# Mutating an antibody against a bacterial peptidase-domain protein

Our target is a peptidase S24/S26A/S26B/S26C domain-containing protein from Pseudomonadota, possibly one domain of it: MLNIIKVQGNSMLPELTHGDFVVVSKLYRTLNVGDMVVAEHSTYACIIKRITQISKVKGLLLSGDNKSSISSHQIGWVSKDDIWGKVRLKVKS

Our starting binder is an antibody Fv: VH: QVQLVQSGSELKKPGASVKVSCKASGYTSAVSSMNWVRQAPGQGLEWMGWIRVMTDKTTYAQGFTGRFVFSLDTSVSTAYLQISSLKAEDTAVYYCARQDFPLDPTEPAPRDLDVWGQGTTVTVSS VL: DIQMTQSPSTLSASVGDRVTITCRASQSIENLLAWYQQKPGKAPKLLIYKADNLASGVPSRFSGSGSGTEFTLTISSLQPDDFATYYCQQTLSRLITFGQGTKLEIK

Backbone model:
């Protein structure tokens, strides 16, 4: 199923900026390095980031595209079960 | 503004079931949660758990992992709390409370509950 | 679970008084604490978020302070409308917990 969600932060600059929309799909077969995902996070509640590493044991390592975004160290490893969906389309406002 | 309107009061006998509804009006984000909170007569607030609107994934607080079921019907913007095998101890006011999450904050996101339903009184007596 | 303890359980005060209610967390929650006001027969209403930020429409006589494990809610000059029960809530964990409540009664 597809969801349209408003981006509220700038971690994915220059590709996404505050006020842009993303189309997010829960329907995917695989998650790969380079995919942009929406994920649940214990501290930040809900984040949009890019997968930079995949570990069978630890899960997914996520990073923003913007240098000033919260770091992968601050995010930590994210479980595959906490991925809400894969970003399929970006709609610039 | 989002408003939450709950179903009316219920009088039940022990062993019966009840299903409380919580309808959201106004625009709602898929990046959000619906929480259920119990308040027994003369007692404080007790968080029962939450359901994620986008994924239907639930988290139940300790003590609420058996007879209590959260569900959603997104076609009518309604969340449900079902309580089976009702006991006298289930007599309480049940609130729904909603939080919308900003996507991609840079600081820890607070989980305060800023939108509440009016509450549904469930009375269980023989 | 992060446990929240409020004190006092009941507080009697007069209109015009300055009152303070405290809330203690079992571990550091940084500034991630909310305060709620609840009147009999009504749903709780958010007063303060992130320890010291007033929610929309809340009178300026309400204020919050604290960080880490110890937090206070202060009403600088008590009004008749302020007699209610107050709850704190830690907002750090996805396993939400409330304090047990403080009932503010007219003296």
């Amino acid at each position: 199923m597809l969801n349209i969600i408003k981006v509220q932060g700038n971690s994915m600059l220059p590709e996404l900026t505050h006020g842009d929309f993303v189309v997010v799909s829960k329907l995917y077969r695989t998650l790969n390095v380079g995919d942009m995902v929406v994920a649940e996070h214990s501290t930040y509640a809900c984040i949009i980031k890019r997968i930079t590493q995949i570990s069978k044991v630890k899960g997914l390592l996520l990073s923003g595209d913007n240098k000033s975004s919260i770091s992968s160290h601050q995010i930590g490893w994210v479980s595959k079960d906490d991925i809400w969906g894969k970003v399929r389309l970006k709609v610039k406002s | 503004q989002v408003q939450l309107v709950q179903s009316g009061s219920e009088l039940k006998k022990p062993g019966a079931s009840v299903k409380v509804s919580c309808k959201a009006s106004g625009y709602t984000s898929a990046v959000s949660s619906m929480n259920w909170v119990r308040q027994a007569p003369g007692q404080g607030l007790e968080w029962m758990g939450w359901i994620r609107v986008m994924t239907d994934k639930t988290t139940y607080a300790q003590g609420f992992t058996g007879r209590f079921v959260f569900s959603l019907d997104t076609s009518v913007s309604t969340a449900y709390l079902q309580i089976s095998s009702l006991k006298a101890e289930d007599t309480a006011v049940y609130y729904c409370a909603r939080q919308d999450f900003p996507l991609d904050p840079t600081e820890p996101a607070p989980r305060d509950l800023d939108v509440w339903g009016q509450g549904t009184t469930v009375t269980v007596s023989s | 679970d992060i446990q929240m303890t409020q004190s006092p359980s009941t507080l009697s005060a007069s209109v015009g008084d300055r009152v303070t209610i405290t809330c203690r967390a079992s571990q550091s929650i940084e500034n991630l604490l909310a305060w709620y006001q609840q009147k009999p027969g009504k749903a709780p209403k958010l007063l303060i978020y992130k320890a010291d930020n007033l929610a929309s429409g809340v009178p300026s006589r309400f204020s919050g302070s604290g960080s880490g494990t110890e937090f206070t809610l202060t009403i600088s000059s008590l009004q008749p409308d302020d007699f209610a029960t107050y709850y704190c809530q830690q907002t750090l964990s996805r396993l939400i917990t409330f304090g047990q409540g403080t009932k503010l009664e007219i003296k």

Numbering runs sequentially along each chain, and binder residues are marked heavy or light. Every structure, and every gain, loss or lack of change, is computed rather than measured.

Let's begin with the site. In CDR-H3, heavy L103 rests against target I5, V7 and C46 to I48, while heavy D104 pairs with target K49. CDR-H1 and CDR-H2 gather around target W84, and heavy R52, heavy K57 and light R94 meet the target's acidic E40 and D82. We compare each variant with the best so far, the working design.

## Heavy M to V at position 54, T to E at 106, R to F at 111

This variant is expected to be a far weaker binder. Originally, heavy M54 lies against target N3, I5 and W84, heavy T106 grazes the surface, and heavy R111 hydrogen-bonds to the backbone of target H41 and S42. The variant has no reliable placement, so we cannot say which contacts fail.

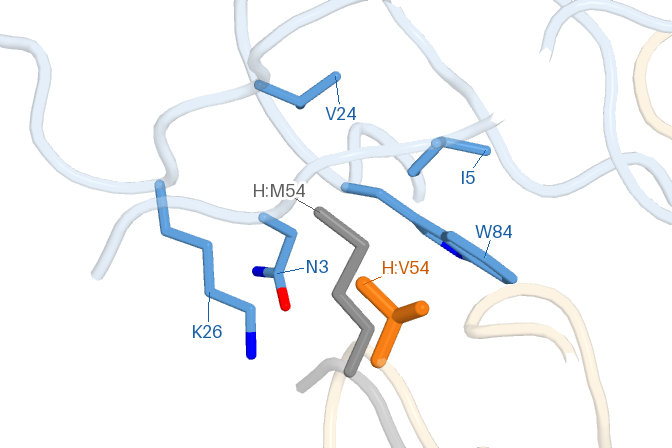
Heavy M to V at position 54 near target N3, I5 and W84, with the old side chain gray, the new one orange and target residues blue. These views use one predicted model apiece and draw its polar contacts as dashes; the text follows the consensus of the predictions, so the two can differ.

## Heavy V to Y at position 31, F to L at 101, P to H at 105

Together, these mutations are expected to reduce affinity sharply. Heavy V31 normally nestles against target I5, C46 and W84, heavy F101 against target A45, and heavy P105 against target Y44. Tyrosine may be too bulky for the valine's place, but without a dependable model that remains a guess.

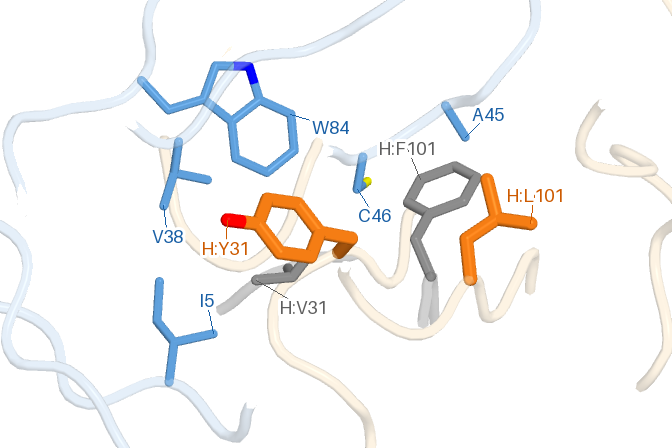
Heavy V to Y at position 31 and F to L at 101, with target I5, A45, C46 and W84.

## Heavy M to V at position 54, R to F at 111

This pair is expected to hurt binding badly, even with heavy T106 untouched. Again, no clear binding geometry emerges. Phenylalanine cannot donate arginine's side-chain hydrogen bonds to the target backbone, a plausible cause, although neither mutation is isolated.

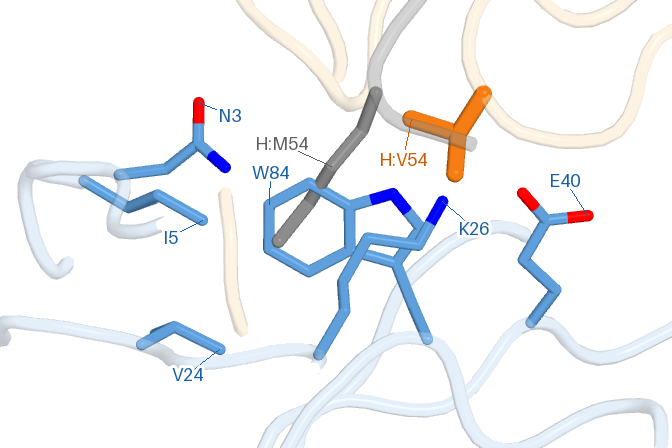
Heavy M to V at position 54, with target N3, I5, V24 and W84.

## Heavy T to S at position 55, L to M at 103, E to R at 107

We expect a much weaker binder. In the working design, heavy T55 contacts target K26 and W84, heavy L103 fills a hydrophobic patch, and heavy E107 only brushes target Y44. Flexible methionine may fit that patch less well, but the variant's placement is too uncertain to tell.

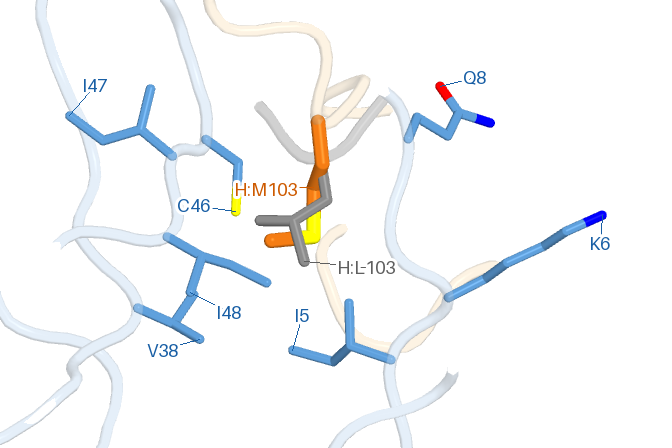
Heavy L to M at position 103, among target I5, V38, I47 and I48.

## Heavy V to L at position 53, P to K at 102, T to E at 106

This combination is expected to enhance affinity, and it becomes the working design. Heavy K102 leans on target Q8, which proline scarcely reaches. Heavy E106 turns threonine's glancing contact into packing against target S69 and a hydrogen bond to the backbone of target I70. Longer polar side chains may suit these loops. Heavy position 53 makes no lasting contact either way, while heavy A109 picks up target A45.

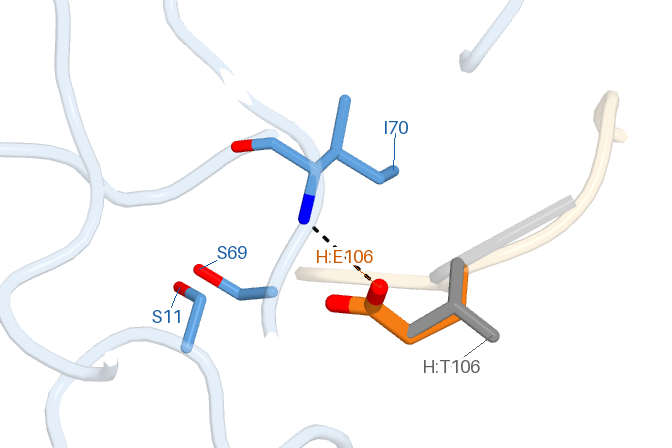
Heavy T to E at position 106, with target S11, S69 and I70.

## Heavy F to W at position 101, D to A at 104, E to L at 106

Affinity is expected to fall steeply. Beforehand, heavy F101 covers target A45, and heavy D104 hydrogen-bonds to target S11 and forms a salt bridge with target K49. The new complex cannot be modelled reliably, but alanine and leucine lack the carboxylates that heavy D104 and E106 offer the target.

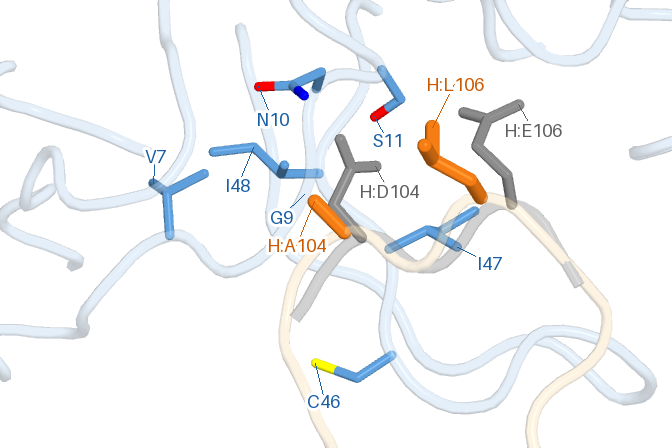
Heavy D to A at position 104 and E to L at 106, with target G9, S11 and I48.

## Heavy L to M at position 103, P to T at 108

These two are expected to hurt binding greatly. They replace the leucine in the hydrophobic patch and a proline resting on target T43, and no trustworthy arrangement results. Methionine again comes under suspicion, though losing proline could also loosen the loop.

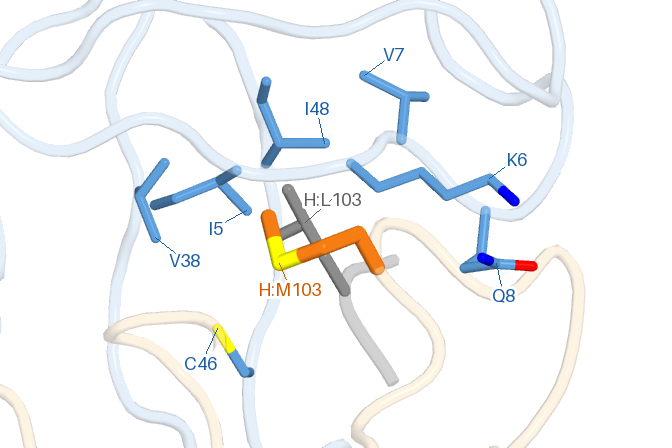
Heavy L to M at position 103, with target I5, V7, V38 and I48.

## Heavy R to N at position 111, light L to R at 92

The result is expected to be a far weaker binder. Light R92 gains hydrogen bonds to target T43, where leucine only skims target S42. But heavy N111 loses arginine's bonds to target H41 and S42, and light R94 stops packing against target E40. Asparagine may be too short, and the new bonds apparently cannot compensate.

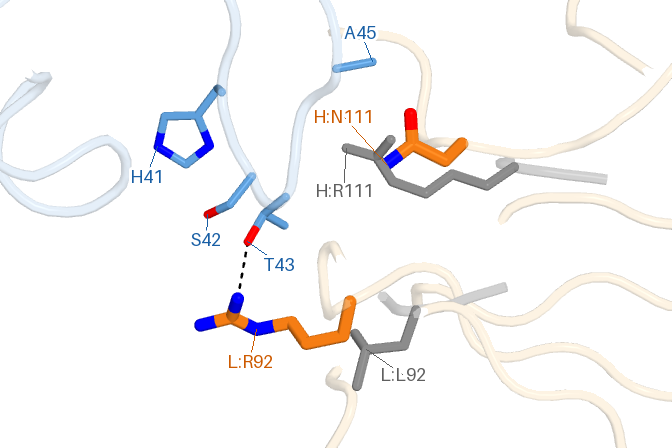
Heavy R to N at position 111 and light L to R at 92, with target H41, S42 and T43.

## Heavy P to S at position 105, D to N at 112

This pair is expected to help binding, and we carry both forward. Heavy S105 gives up proline's contact with target Y44 and merely grazes target Q8. Heavy position 112 has no stable target partner before or after. Meanwhile, heavy E106 gains a salt bridge to target K49, perhaps because the loop can settle differently.

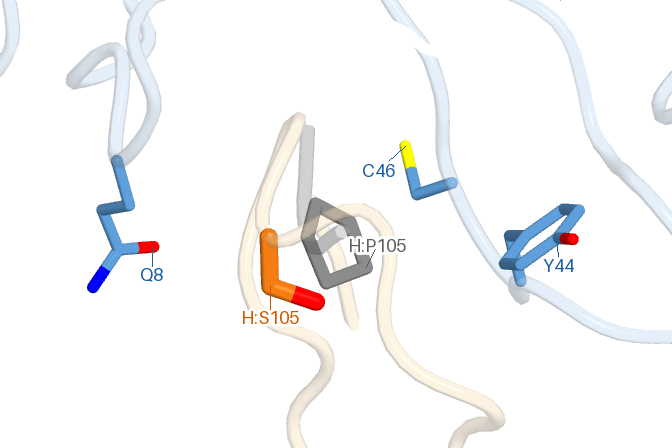
Heavy P to S at position 105, with target Q8, Y44 and C46.

## Heavy K to T at position 57, D to T at 104, E to I at 107

A large loss of affinity is expected. Heavy E107 has little contact to lose, but heavy K57 pairs with target D82, and heavy D104 with target K49. The variant's geometry is unresolved, though neutral threonine could preserve neither salt bridge.

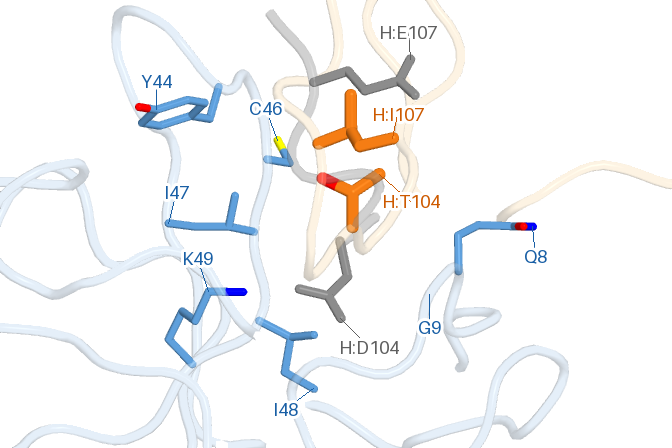
Heavy D to T at position 104 and E to I at 107, with target Y44, I48 and K49.

## Heavy L to I at position 103, E to G at 106

These mutations are expected to reduce affinity greatly. Heavy I103 keeps the backbone bonds to target Q8 but loses target V7, V38 and I47, suggesting that where the side chain branches matters. Heavy G106 forfeits the bonds to target K49 and I70, so either mutation could be responsible.

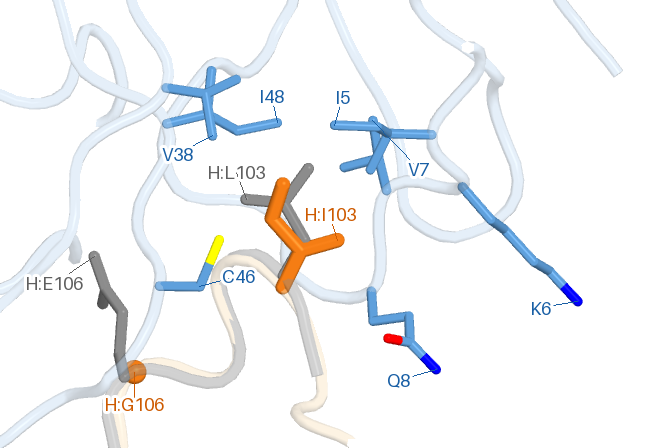
Heavy L to I at position 103 and E to G at 106, with target V7, Q8, V38 and I48.

## Heavy M to V at position 54, heavy P to D at 110, light S to N at 93

This variant is expected to be a stronger binder and becomes the working design. Heavy V54 lets go of target I5 and V24 but still touches target N3 and W84. Backbone hydrogen bonds appear from heavy V54 to target N3 and from heavy T55 to target K26, although light R94 loses its salt bridge to target E40.

The smaller valine may let CDR-H2 sit closer, but we cannot exclude the other two mutations, even though neither steadily touches the target. Valine's presence here also points to heavy F111 as the likelier problem earlier.

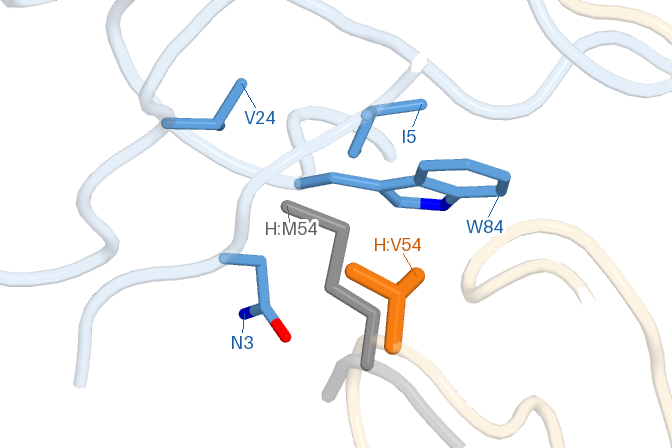
Heavy M to V at position 54, beside target N3, I5, V24 and W84.

## Heavy W to Y at position 50, D to Q at 104

Here we expect a much weaker binder. Heavy position 50 just brushes target E40 with either ring. Heavy Q104 retains a hydrogen bond to target S11 but loses the salt bridge to target K49 and the bonds to the backbone of target N10 and S11. Aspartate's charge and short reach probably both matter.

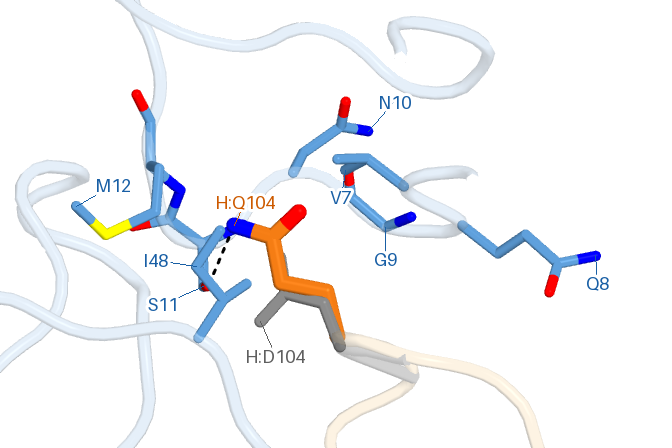
Heavy D to Q at position 104, with target G9, N10, S11 and I48.

## Heavy S to A at position 32, E to V at 106

This pair is expected to hurt binding. Heavy position 32 has no persistent contact in either form. Heavy V106 loses glutamate's hold on target K49, S69 and I70 and only skims target Y44, which makes it the likelier cause.

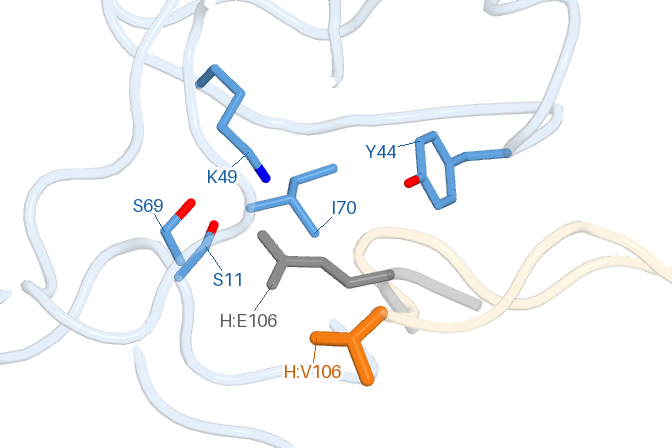
Heavy E to V at position 106, with target Y44, K49, S69 and I70.

## Heavy F to M at position 101, S to I at 105, A to L at 109

These three are expected to reduce affinity sharply. Heavy M101 keeps target A45 and adds target C46, heavy I105 remains peripheral, and heavy L109 loses target Y44. Those modest changes hardly explain the drop. Hydrogen bonds to target N3, K26 and H41 also disappear, hinting at a wider shift.

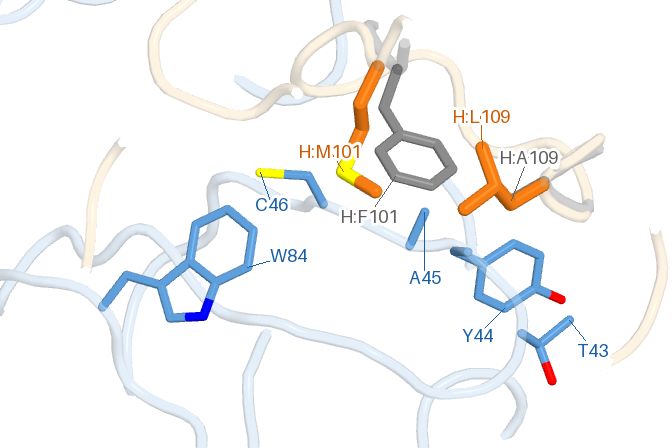
Heavy A to L at position 109 and F to M at 101, with target T43, Y44, A45 and C46.

## The final design and what this target wants

The best design overall is: VH: QVQLVQSGSELKKPGASVKVSCKASGYTSAVSSMNWVRQAPGQGLEWMGWIRLVTDKTTYAQGFTGRFVFSLDTSVSTAYLQISSLKAEDTAVYYCARQDFKLDSEEPADRNLDVWGQGTTVTVSS VL: DIQMTQSPSTLSASVGDRVTITCRASQSIENLLAWYQQKPGKAPKLLIYKADNLASGVPSRFSGSGSGTEFTLTISSLQPDDFATYYCQQTLNRLITFGQGTKLEIK

It carries heavy L53, V54, K102, S105, E106, D110 and N112, plus light N93. It is expected to be a far stronger binder than the start, and its interface is modelled with confidence.

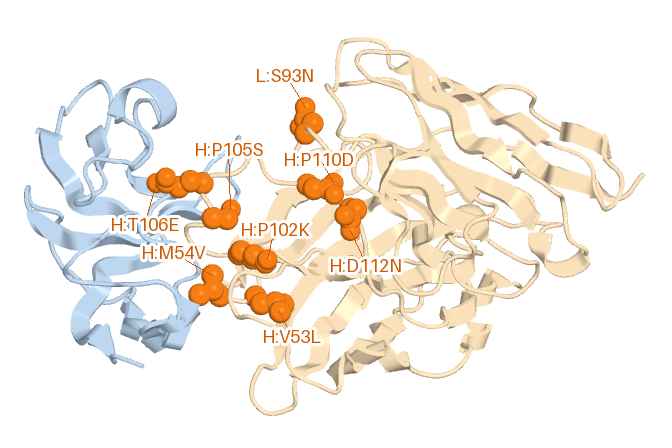
The final complex, with the target pale blue, the binder pale orange and mutated side chains as orange spheres.

So what do the predictions favor? Because the mutations come in groups, each preference is an inference. CDR-H3 carries the center: leucine at heavy 103 for the hydrophobic strands, aspartate at heavy 104 for target N10, S11 and K49, and glutamate at heavy 106 for target K49 and I70. A small heavy A109 and a long hydrogen-bond donor, heavy R111, suit the target loop from H41 to A45.

Around target W84, the predictions favor compact heavy V31, V54 and T55, with positive heavy R52 and K57 facing target E40 and D82. They argue against removing either acid at heavy 104 or 106, replacing heavy R111, or exchanging heavy L103 even for methionine or isoleucine.